Designing a minibinder against high molecular weight rubredoxin

The target is high molecular weight rubredoxin from the Terrabacteria group, and the sequence used here may be just one domain of the protein.

Target sequence: MDLEAKKKVLRSFTYGLYILTAQDGEEVAAGTVNWVTQASFQPPLIALGVKAESRLHALIERTGKLCLMTLAHDQKGIAQDFFKPTTREGDRLNGHPFAPSPTFGLPLLTELPYWLEAEVRHLYKGGDHSLVVAQVVEAGVRYEARPLVMWDTGWFYGG

Starting binder, a 63-residue miniprotein: NREKILSLINNGDDSGLLSFFLDEADDEEREMMVELVEKSETEMAKLIKKYGTKEELLDELIQ

Backbone model:
Amino acid sequence: MDLEAKKKVLRSFTYGLYILTAQDGEEVAAGTVNWVTQASFQPPLIALGVKAESRLHALIERTGKLCLMTLAHDQKGIAQDFFKPTTREGDRLNGHPFAPSPTFGLPLLTELPYWLEAEVRHLYKGGDHSLVVAQVVEAGVRYEARPLVMWDTGWFYGG
Amino acid sequence: NREKILSLINNGDDSGLLSFFLDEADDEEREMMVELVEKSETEMAKLIKKYGTKEELLDELIQ
Repeated sequence: MDLEAKKKVLRSFTYGLYILTAQDGEEVAAGTVNWVTQASFQPPLIALGVKAESRLHALIERTGKLCLMTLAHDQKGIAQDFFKPTTREGDRLNGHPFAPSPTFGLPLLTELPYWLEAEVRHLYKGGDHSLVVAQVVEAGVRYEARPLVMWDTGWFYGG
Repeated sequence: NREKILSLINNGDDSGLLSFFLDEADDEEREMMVELVEKSETEMAKLIKKYGTKEELLDELIQ
């Protein structure tokens, strides 16, 4: 296989940028992810890649629950803040305000425009990321915004 | 930009160091940053030392 071609093809995909959260008791994880897609209308399914060796993966696998939030076009700085390990100080994660999500009580960053809660239906452990298929059980719009697109950041993840 | 990089390192400004490494630096500047962070003990300095290219660092940081 031509490895340069493979890298180019996989990086040609259009990605958004999202914050993924999970929680089990006092254990909280939040991180920046981009391997996200809708996978069904009925039931409403999403599919996402989650790094197998991450705290997010451990909590999602253990609880079967996740919260996913879309970053707005002007929130690249928030994406960068969630490249760091998760630290909680009161009602803030990595310095950003959060509240419990309405269904599962997961960390919901209140600055982000779109969010959903989902329940895991399948988890495939085939590579360095597990493929998580989850059913959307709740969603909300805090405000209307153009989403952040990976192409516009100068960053890349894939290939 | 050597002086800017040194200021970020000396102030322990990990967010600024990361932002410069990802968004402003060219490849030569990233190589210089790897050398300049050698003695810094901050979390981001350790990551830049370990993952000395934009590609390798992003592969570590995104999940």

The site on the target includes the aromatic residues Phe83, Trp155, Phe156 and Tyr157, the basic residues Lys7, Arg11, Lys76 and Lys84, and strands carrying Thr32 and Lys51. The binder meets it with its second helix, fifth helix and C-terminal tail. All structures and binding changes here come from computation, and no measurement has confirmed them. Each step mutates the template, meaning the best design so far, and is compared with it.

What happens when the starting binder takes Leu22Ala/Asp23Glu/Glu60Tyr/Leu61Ile? It is predicted to bind far worse, and no reliable complex emerges. In the template, Leu22 and Leu61 rest on the target's Phe83, while Asp23 forms a salt bridge to its Lys76. Shrinking or reshaping these side chains could loosen the fit, but we cannot blame any one mutation.

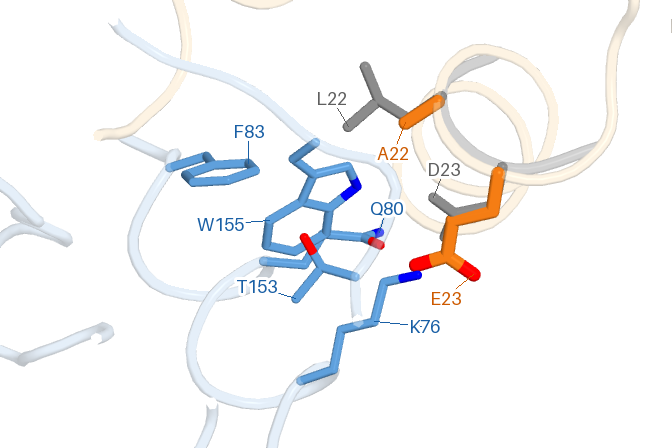
Asp23Glu and Leu22Ala, laid onto the earlier design's pose near Lys76, Phe83 and Trp155, with old side chains gray, new ones orange and target residues blue. Only one of the repeated predictions is pictured each time, with dashes for its possible hydrogen bonds; the discussion ignores those that don't recur across predictions.

How does Ser19Asn/Glu55His/Leu58Val/Leu61Ile fare? Predicted binding is much worse, again without a dependable pose. Histidine cannot supply the negative charge that Glu55 offers the target's Lys7 and Arg11, and valine has less reach than Leu58 toward the aromatic rings. Either might matter, as might the accompanying mutations.

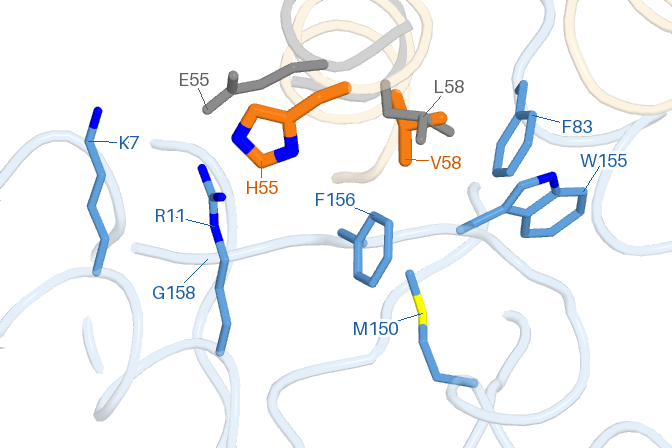
Glu55His and Leu58Val beside the target's Lys7, Arg11, Phe83, Trp155 and Phe156.

What about Leu58Gln alone? This too is predicted to bind far worse, and the binder finds no convincing placement. Leu58, in the fifth helix, nestles against the target's Phe83, Trp155 and Phe156. A polar amide probably pays too much to shed its water in such oily surroundings.

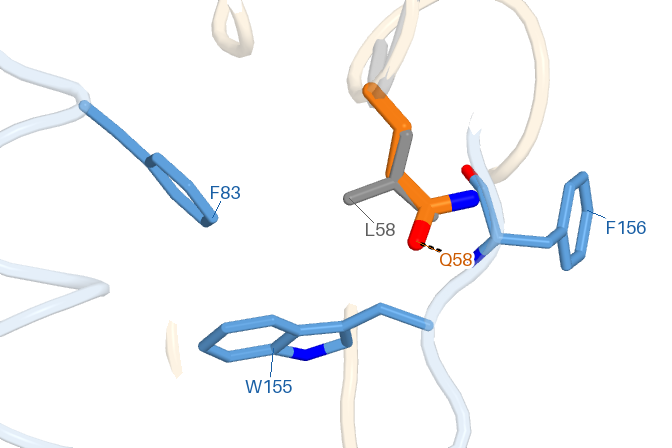
Leu58Gln with the target's Phe83, Trp155 and Phe156.

Where does Glu43Tyr take us? The design is predicted to bind better and becomes the template. Glu43, in the fourth helix, has no lasting contact with the target, whereas tyrosine lies against the target's Pro85. Aromatic faces stack well on proline rings, which likely explains the gain.

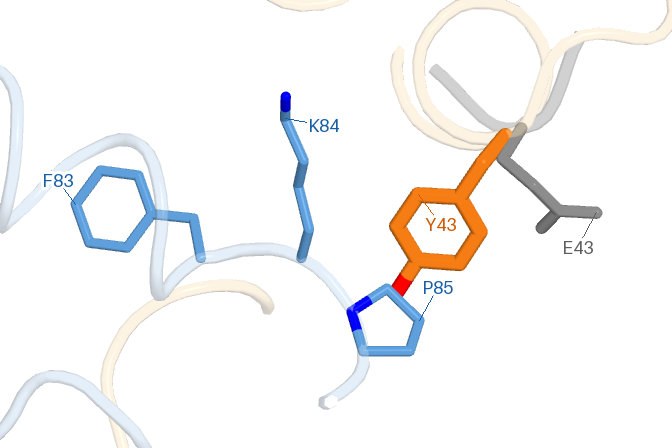
Glu43Tyr near the target's Phe83, Lys84 and Pro85.

What does Glu55Met do? It is predicted to bind worse, so glutamate stays. Methionine touches the target's Arg11 and Phe156 but cannot form the salt bridges to Lys7 and Arg11, and the binder's Ser19 also loses a hydrogen bond to the target's Gln80. Nonpolar contact seems a poor substitute for charge pairing here.

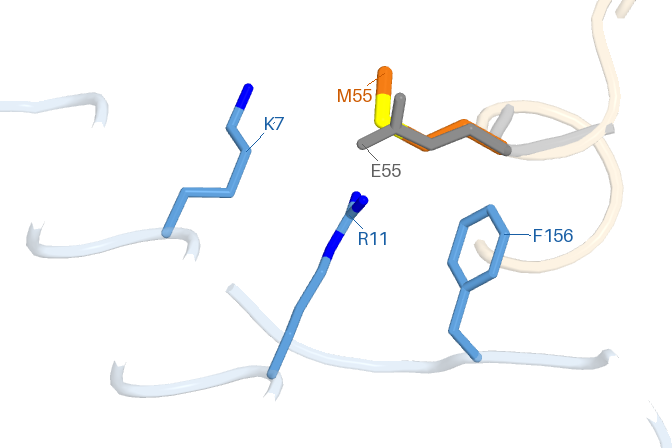
Glu55Met facing the target's Lys7, Arg11 and Phe156.

And Lys54Glu, one position along? The prediction is for far worse binding. Lys54 donates a hydrogen bond to the backbone of the target's Gly154 and leans on Phe156. Glutamate keeps the leaning contact but cannot donate that bond, and its charge may be unwelcome near a backbone carbonyl. The binder's Ser15 and Leu58 lose contacts as well.

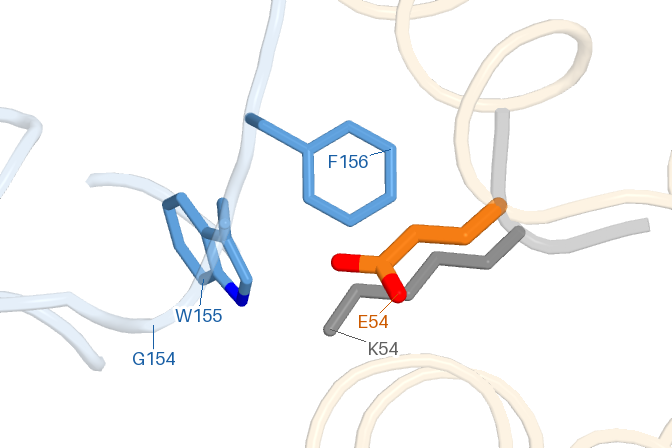
Lys54Glu beside the target's Gly154, Trp155 and Phe156.

What follows from Asp59Glu? Predicted binding is about the same, and the template keeps aspartate. Both residues make a backbone hydrogen bond to the target's Lys51, an interaction that apparently tolerates the longer side chain.

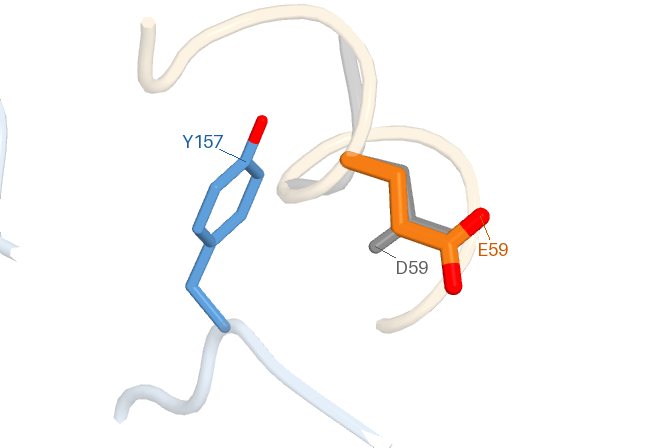
Asp59Glu near the target's Tyr157.

How does the binder respond to Gln63His at its C-terminus? It is predicted to bind worse. Histidine preserves the main-chain pairing with the target's Thr32 and Lys51, still touches its Leu56, and adds a backbone hydrogen bond to its His129. The binder's Ser19 lets go of Gln80, but the contacts do not clearly explain the decline.

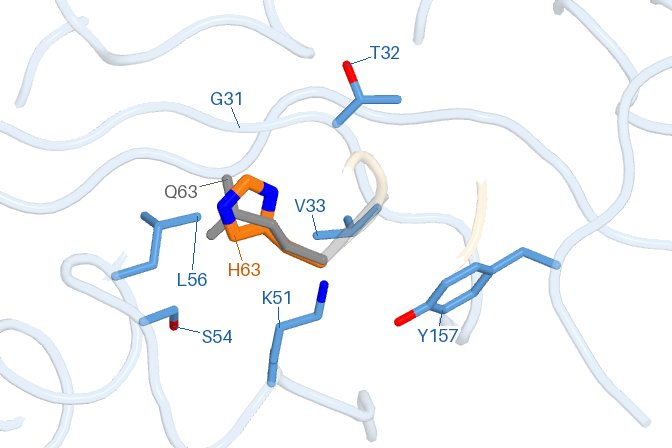
Gln63His among the target's Thr32, Lys51 and Leu56.

What comes of Ser15Leu/Asp23Leu/Asp59Asn/Ile62Leu? Binding is predicted to be much worse, with no trustworthy arrangement of the two chains. Leucines cannot reproduce the side-chain bonds of Ser15 to the target's Lys84, or of Asp23 to its Lys76 and Trp155. That is a plausible cause, though this step cannot separate the mutations.

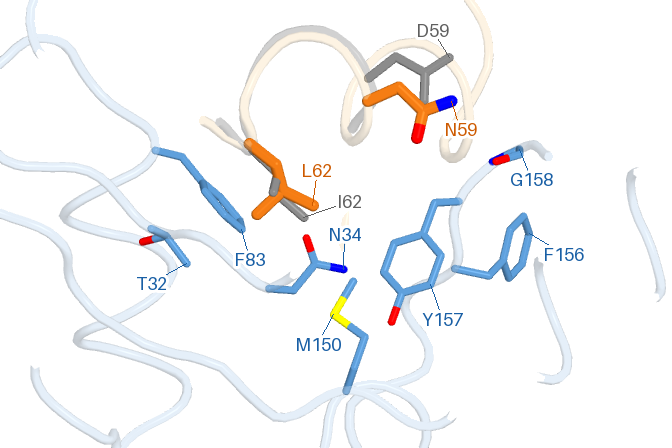
Ile62Leu and Asp59Asn near the target's Thr32, Asn34, Phe83 and Tyr157.

What does Lys54Leu give us? It is predicted to bind worse, though less severely than the glutamate variant. Leucine maintains contact with the target's Phe156 but loses the bond to Gly154. Both replacements lack that bond, which suggests lysine's amino group matters, with an opposite charge perhaps costing extra.

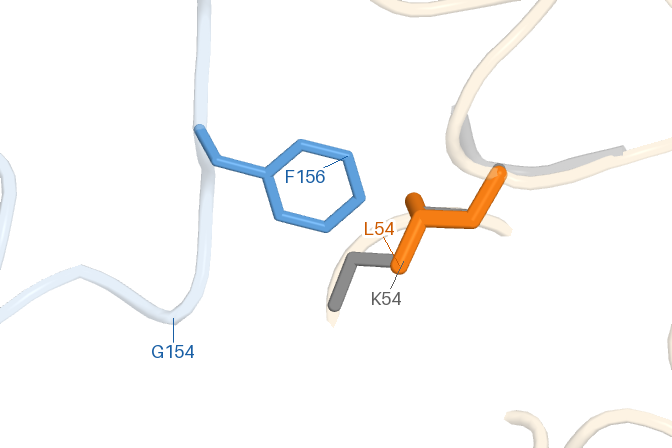
Lys54Leu with the target's Gly154 and Phe156.

How does Glu55Asp/Leu58Met/Leu61Phe/Ile62Leu compare? The variant is predicted to bind far worse. Asp55 retains the salt bridges, Phe61 still meets the target's Phe83, and Leu62 adds contact with its Thr32 and Asn34. Met58, however, trades the target's Phe156 for Phe83, and the binder's Leu18 comes away from Phe83. These shifts hardly account for so large a drop, and similar chemistry evidently does not guarantee a similar fit.

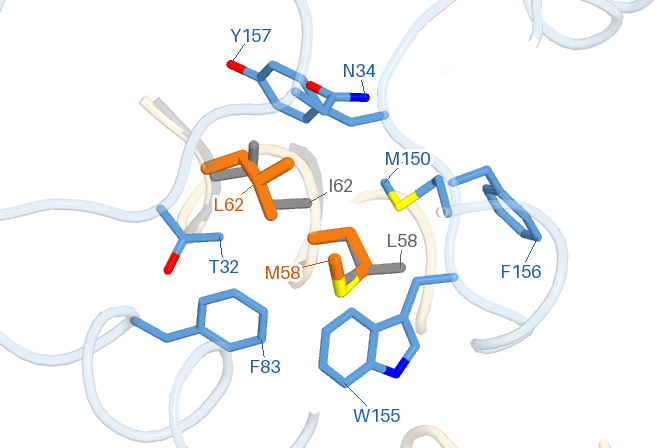
Ile62Leu and Leu58Met among the target's Thr32, Asn34, Phe83, Trp155 and Phe156.

What should we expect of Leu58Tyr/Glu60Trp/Leu61Arg/Gln63Leu? Much worse binding is predicted, and the pose becomes uncertain. Arginine puts a charge where Leu61 meets the target's Phe83, and tyrosine adds bulk where Leu58 meets Trp155 and Phe156. Burying charge and crowding the rings are both possible explanations.

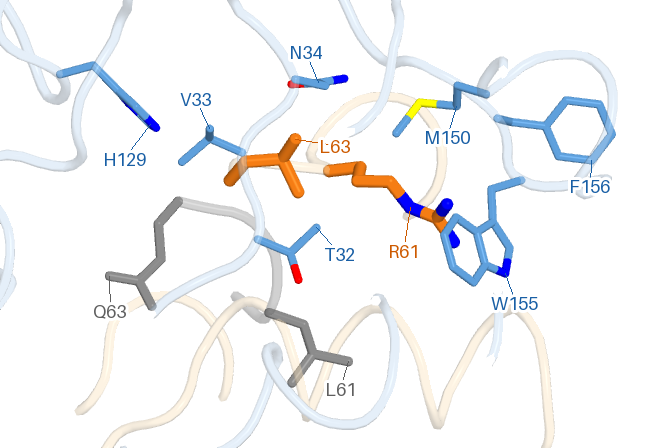
Gln63Leu and Leu61Arg near the target's Thr32, His129, Trp155 and Phe156.

What is the effect of Ile62Phe? It is predicted to bind better, and we carry it forward. Isoleucine at this tail position touches the target's Phe83 and Tyr157. Phenylalanine keeps those contacts and reaches Leu17, Thr32, Asn34 and Met150, while the binder's Gln63 settles against the target's Gly31. Filling this pocket more completely appears to outweigh the loss of a backbone hydrogen bond to Tyr157 and of the bond from the binder's Ser19 to Gln80.

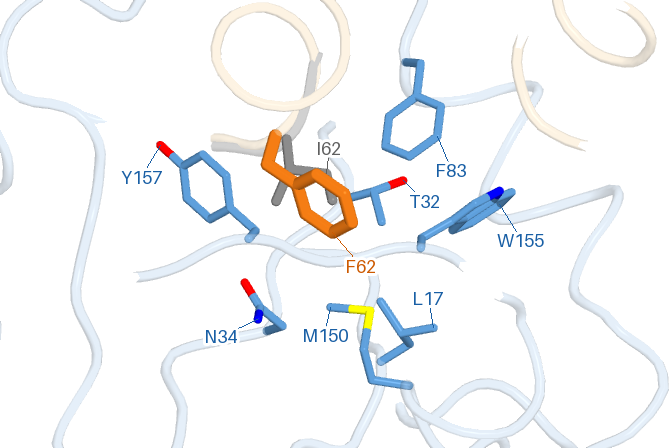
Ile62Phe among the target's Leu17, Thr32, Asn34, Phe83, Met150 and Tyr157.

How does this template take Tyr43Phe/Met44Asp/Leu58Phe/Leu61Met? It is predicted to bind far worse. Phe43 touches the target's Lys84 and Pro85, Asp44 gains a salt bridge to Lys84, Phe58 adds contact with Phe83, and Met61 stays on that ring. Yet the binder's Lys54 loses its bond to Gly154. The bulkier residue 58 may displace the helix, although nothing here isolates the cause.

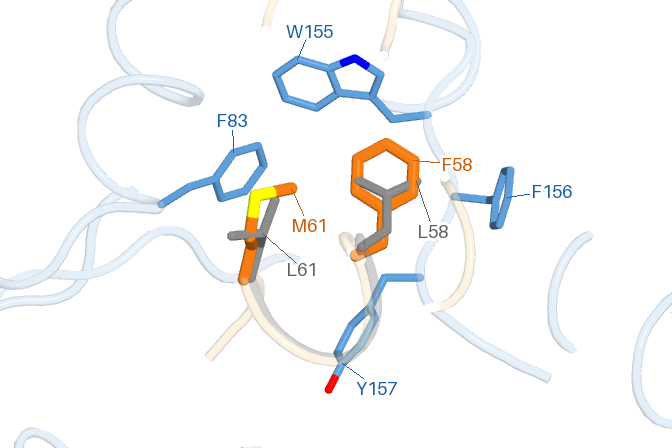
Leu58Phe and Leu61Met beside the target's Phe83, Trp155 and Phe156.

What about Tyr43Phe/Leu58Arg/Leu61Tyr/Phe62Ile? Predicted binding falls sharply, and no credible pose remains. The set undoes the pocket-filling phenylalanine and puts a charged side chain at position 58, where even neutral glutamine fares badly. Both probably contribute, in unknown shares.

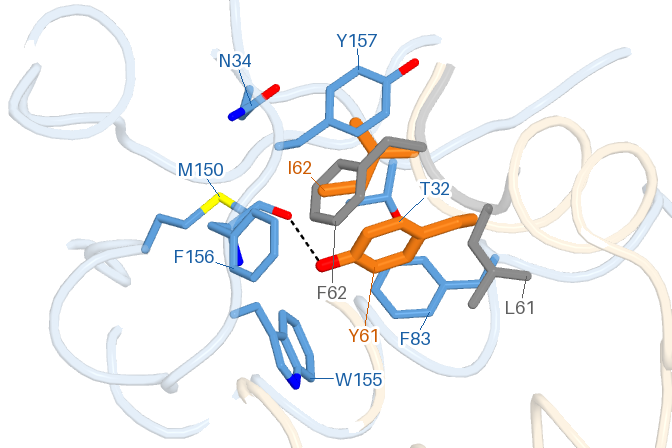
Phe62Ile and Leu61Tyr near the target's Phe83, Met150, Trp155 and Tyr157.

Where does Glu55Pro leave the design? It is predicted to bind much worse. Like methionine, proline touches the target's Phe156 but gives up the salt bridges to Lys7 and Arg11. It also lacks a backbone NH and may distort the fifth helix, which could explain the heavier penalty.

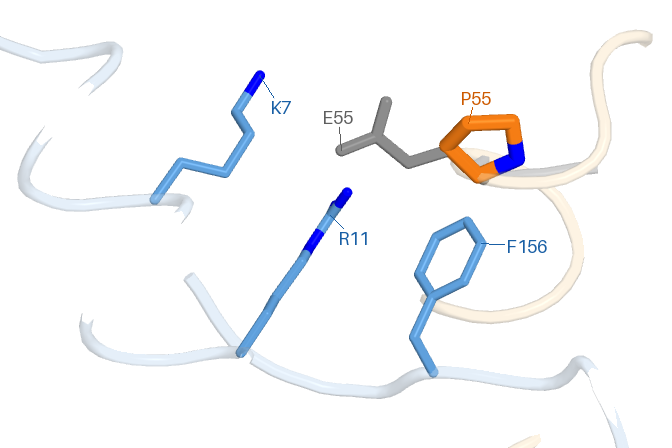
Glu55Pro facing the target's Lys7, Arg11 and Phe156.

What happens with Gly12Lys/Leu18Val/Met44Phe/Glu56Ala? The combination is predicted to bind better and becomes the template. Met44 only grazes the target's Lys84, whereas Phe44 lies against both Lys84 and Phe83. Val18 keeps contact with Gln80 but withdraws from Phe83, and binder positions 12 and 56 have no stable target contact before or after. Phe44 may be taking over the covering of Phe83, but the credit belongs to the whole set.

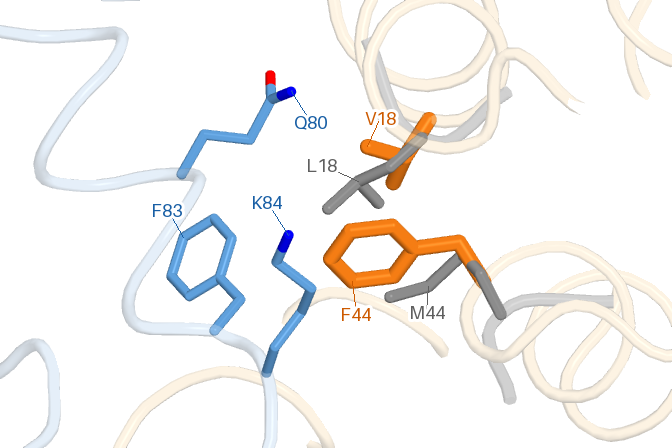
Met44Phe and Leu18Val with the target's Gln80, Phe83 and Lys84.

What does Asp23Trp bring? Far worse binding is predicted, so aspartate stays. Tryptophan spreads over the target's Lys76, Thr153 and Trp155 and hydrogen-bonds to Gln80, and the binder's Leu22 and Phe62 gain contacts too. Gone, however, are the salt bridge to Lys76 and the hydrogen bond to Trp155. Those specific polar partnerships seem worth more than the added surface.

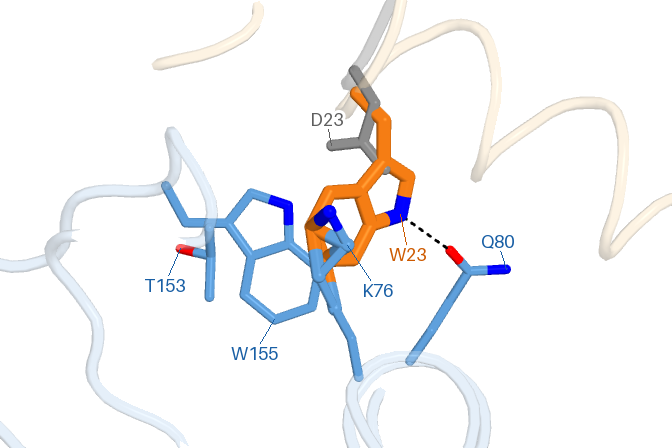
Asp23Trp beside the target's Lys76, Gln80, Thr153 and Trp155.

The best design overall carries Gly12Lys/Leu18Val/Glu43Tyr/Met44Phe/Glu56Ala/Ile62Phe. It is predicted to bind far better than the starting binder, with a confidently modelled interface.

Final sequence: NREKILSLINNKDDSGLVSFFLDEADDEEREMMVELVEKSETYFAKLIKKYGTKEALLDELFQ

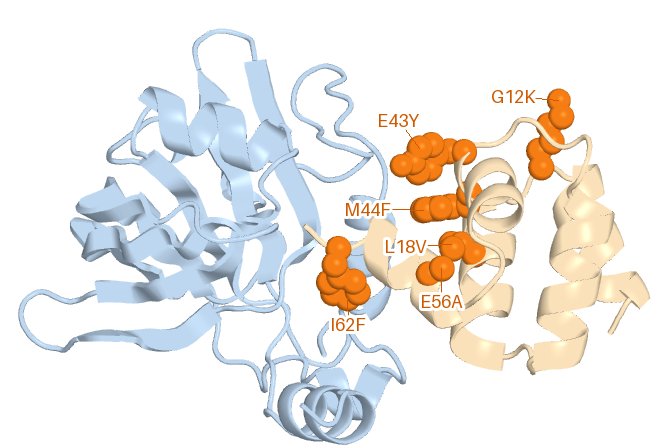
The final complex, with the target pale blue, the binder pale orange and side chains that differ from the start shown as orange spheres.

So what does this target want from a binder? The predictions favor a close nonpolar fit to its aromatic patch: Leu58 against Trp155 and Phe156, and Phe62 in the pocket lined by Leu17, Phe83, Met150 and Tyr157. Tyr43 extends the interface to Pro85. Leu22, Phe44 and Leu61 complete the packing on Trp155 and Phe83, though none is tested alone.

Around that core, they favor specific polar partners: Asp23 for the target's Lys76 and Trp155, Lys54 for the Gly154 backbone, and Glu55 for Lys7 and Arg11. Gln63 pairs its main chain with the target's strands, and position 59 accepts either acid. The predictions argue against polar residues at position 58, proline at 55, an acid at 54, and trading these salt bridges or hydrogen bonds for hydrophobic bulk, even when that adds contacts.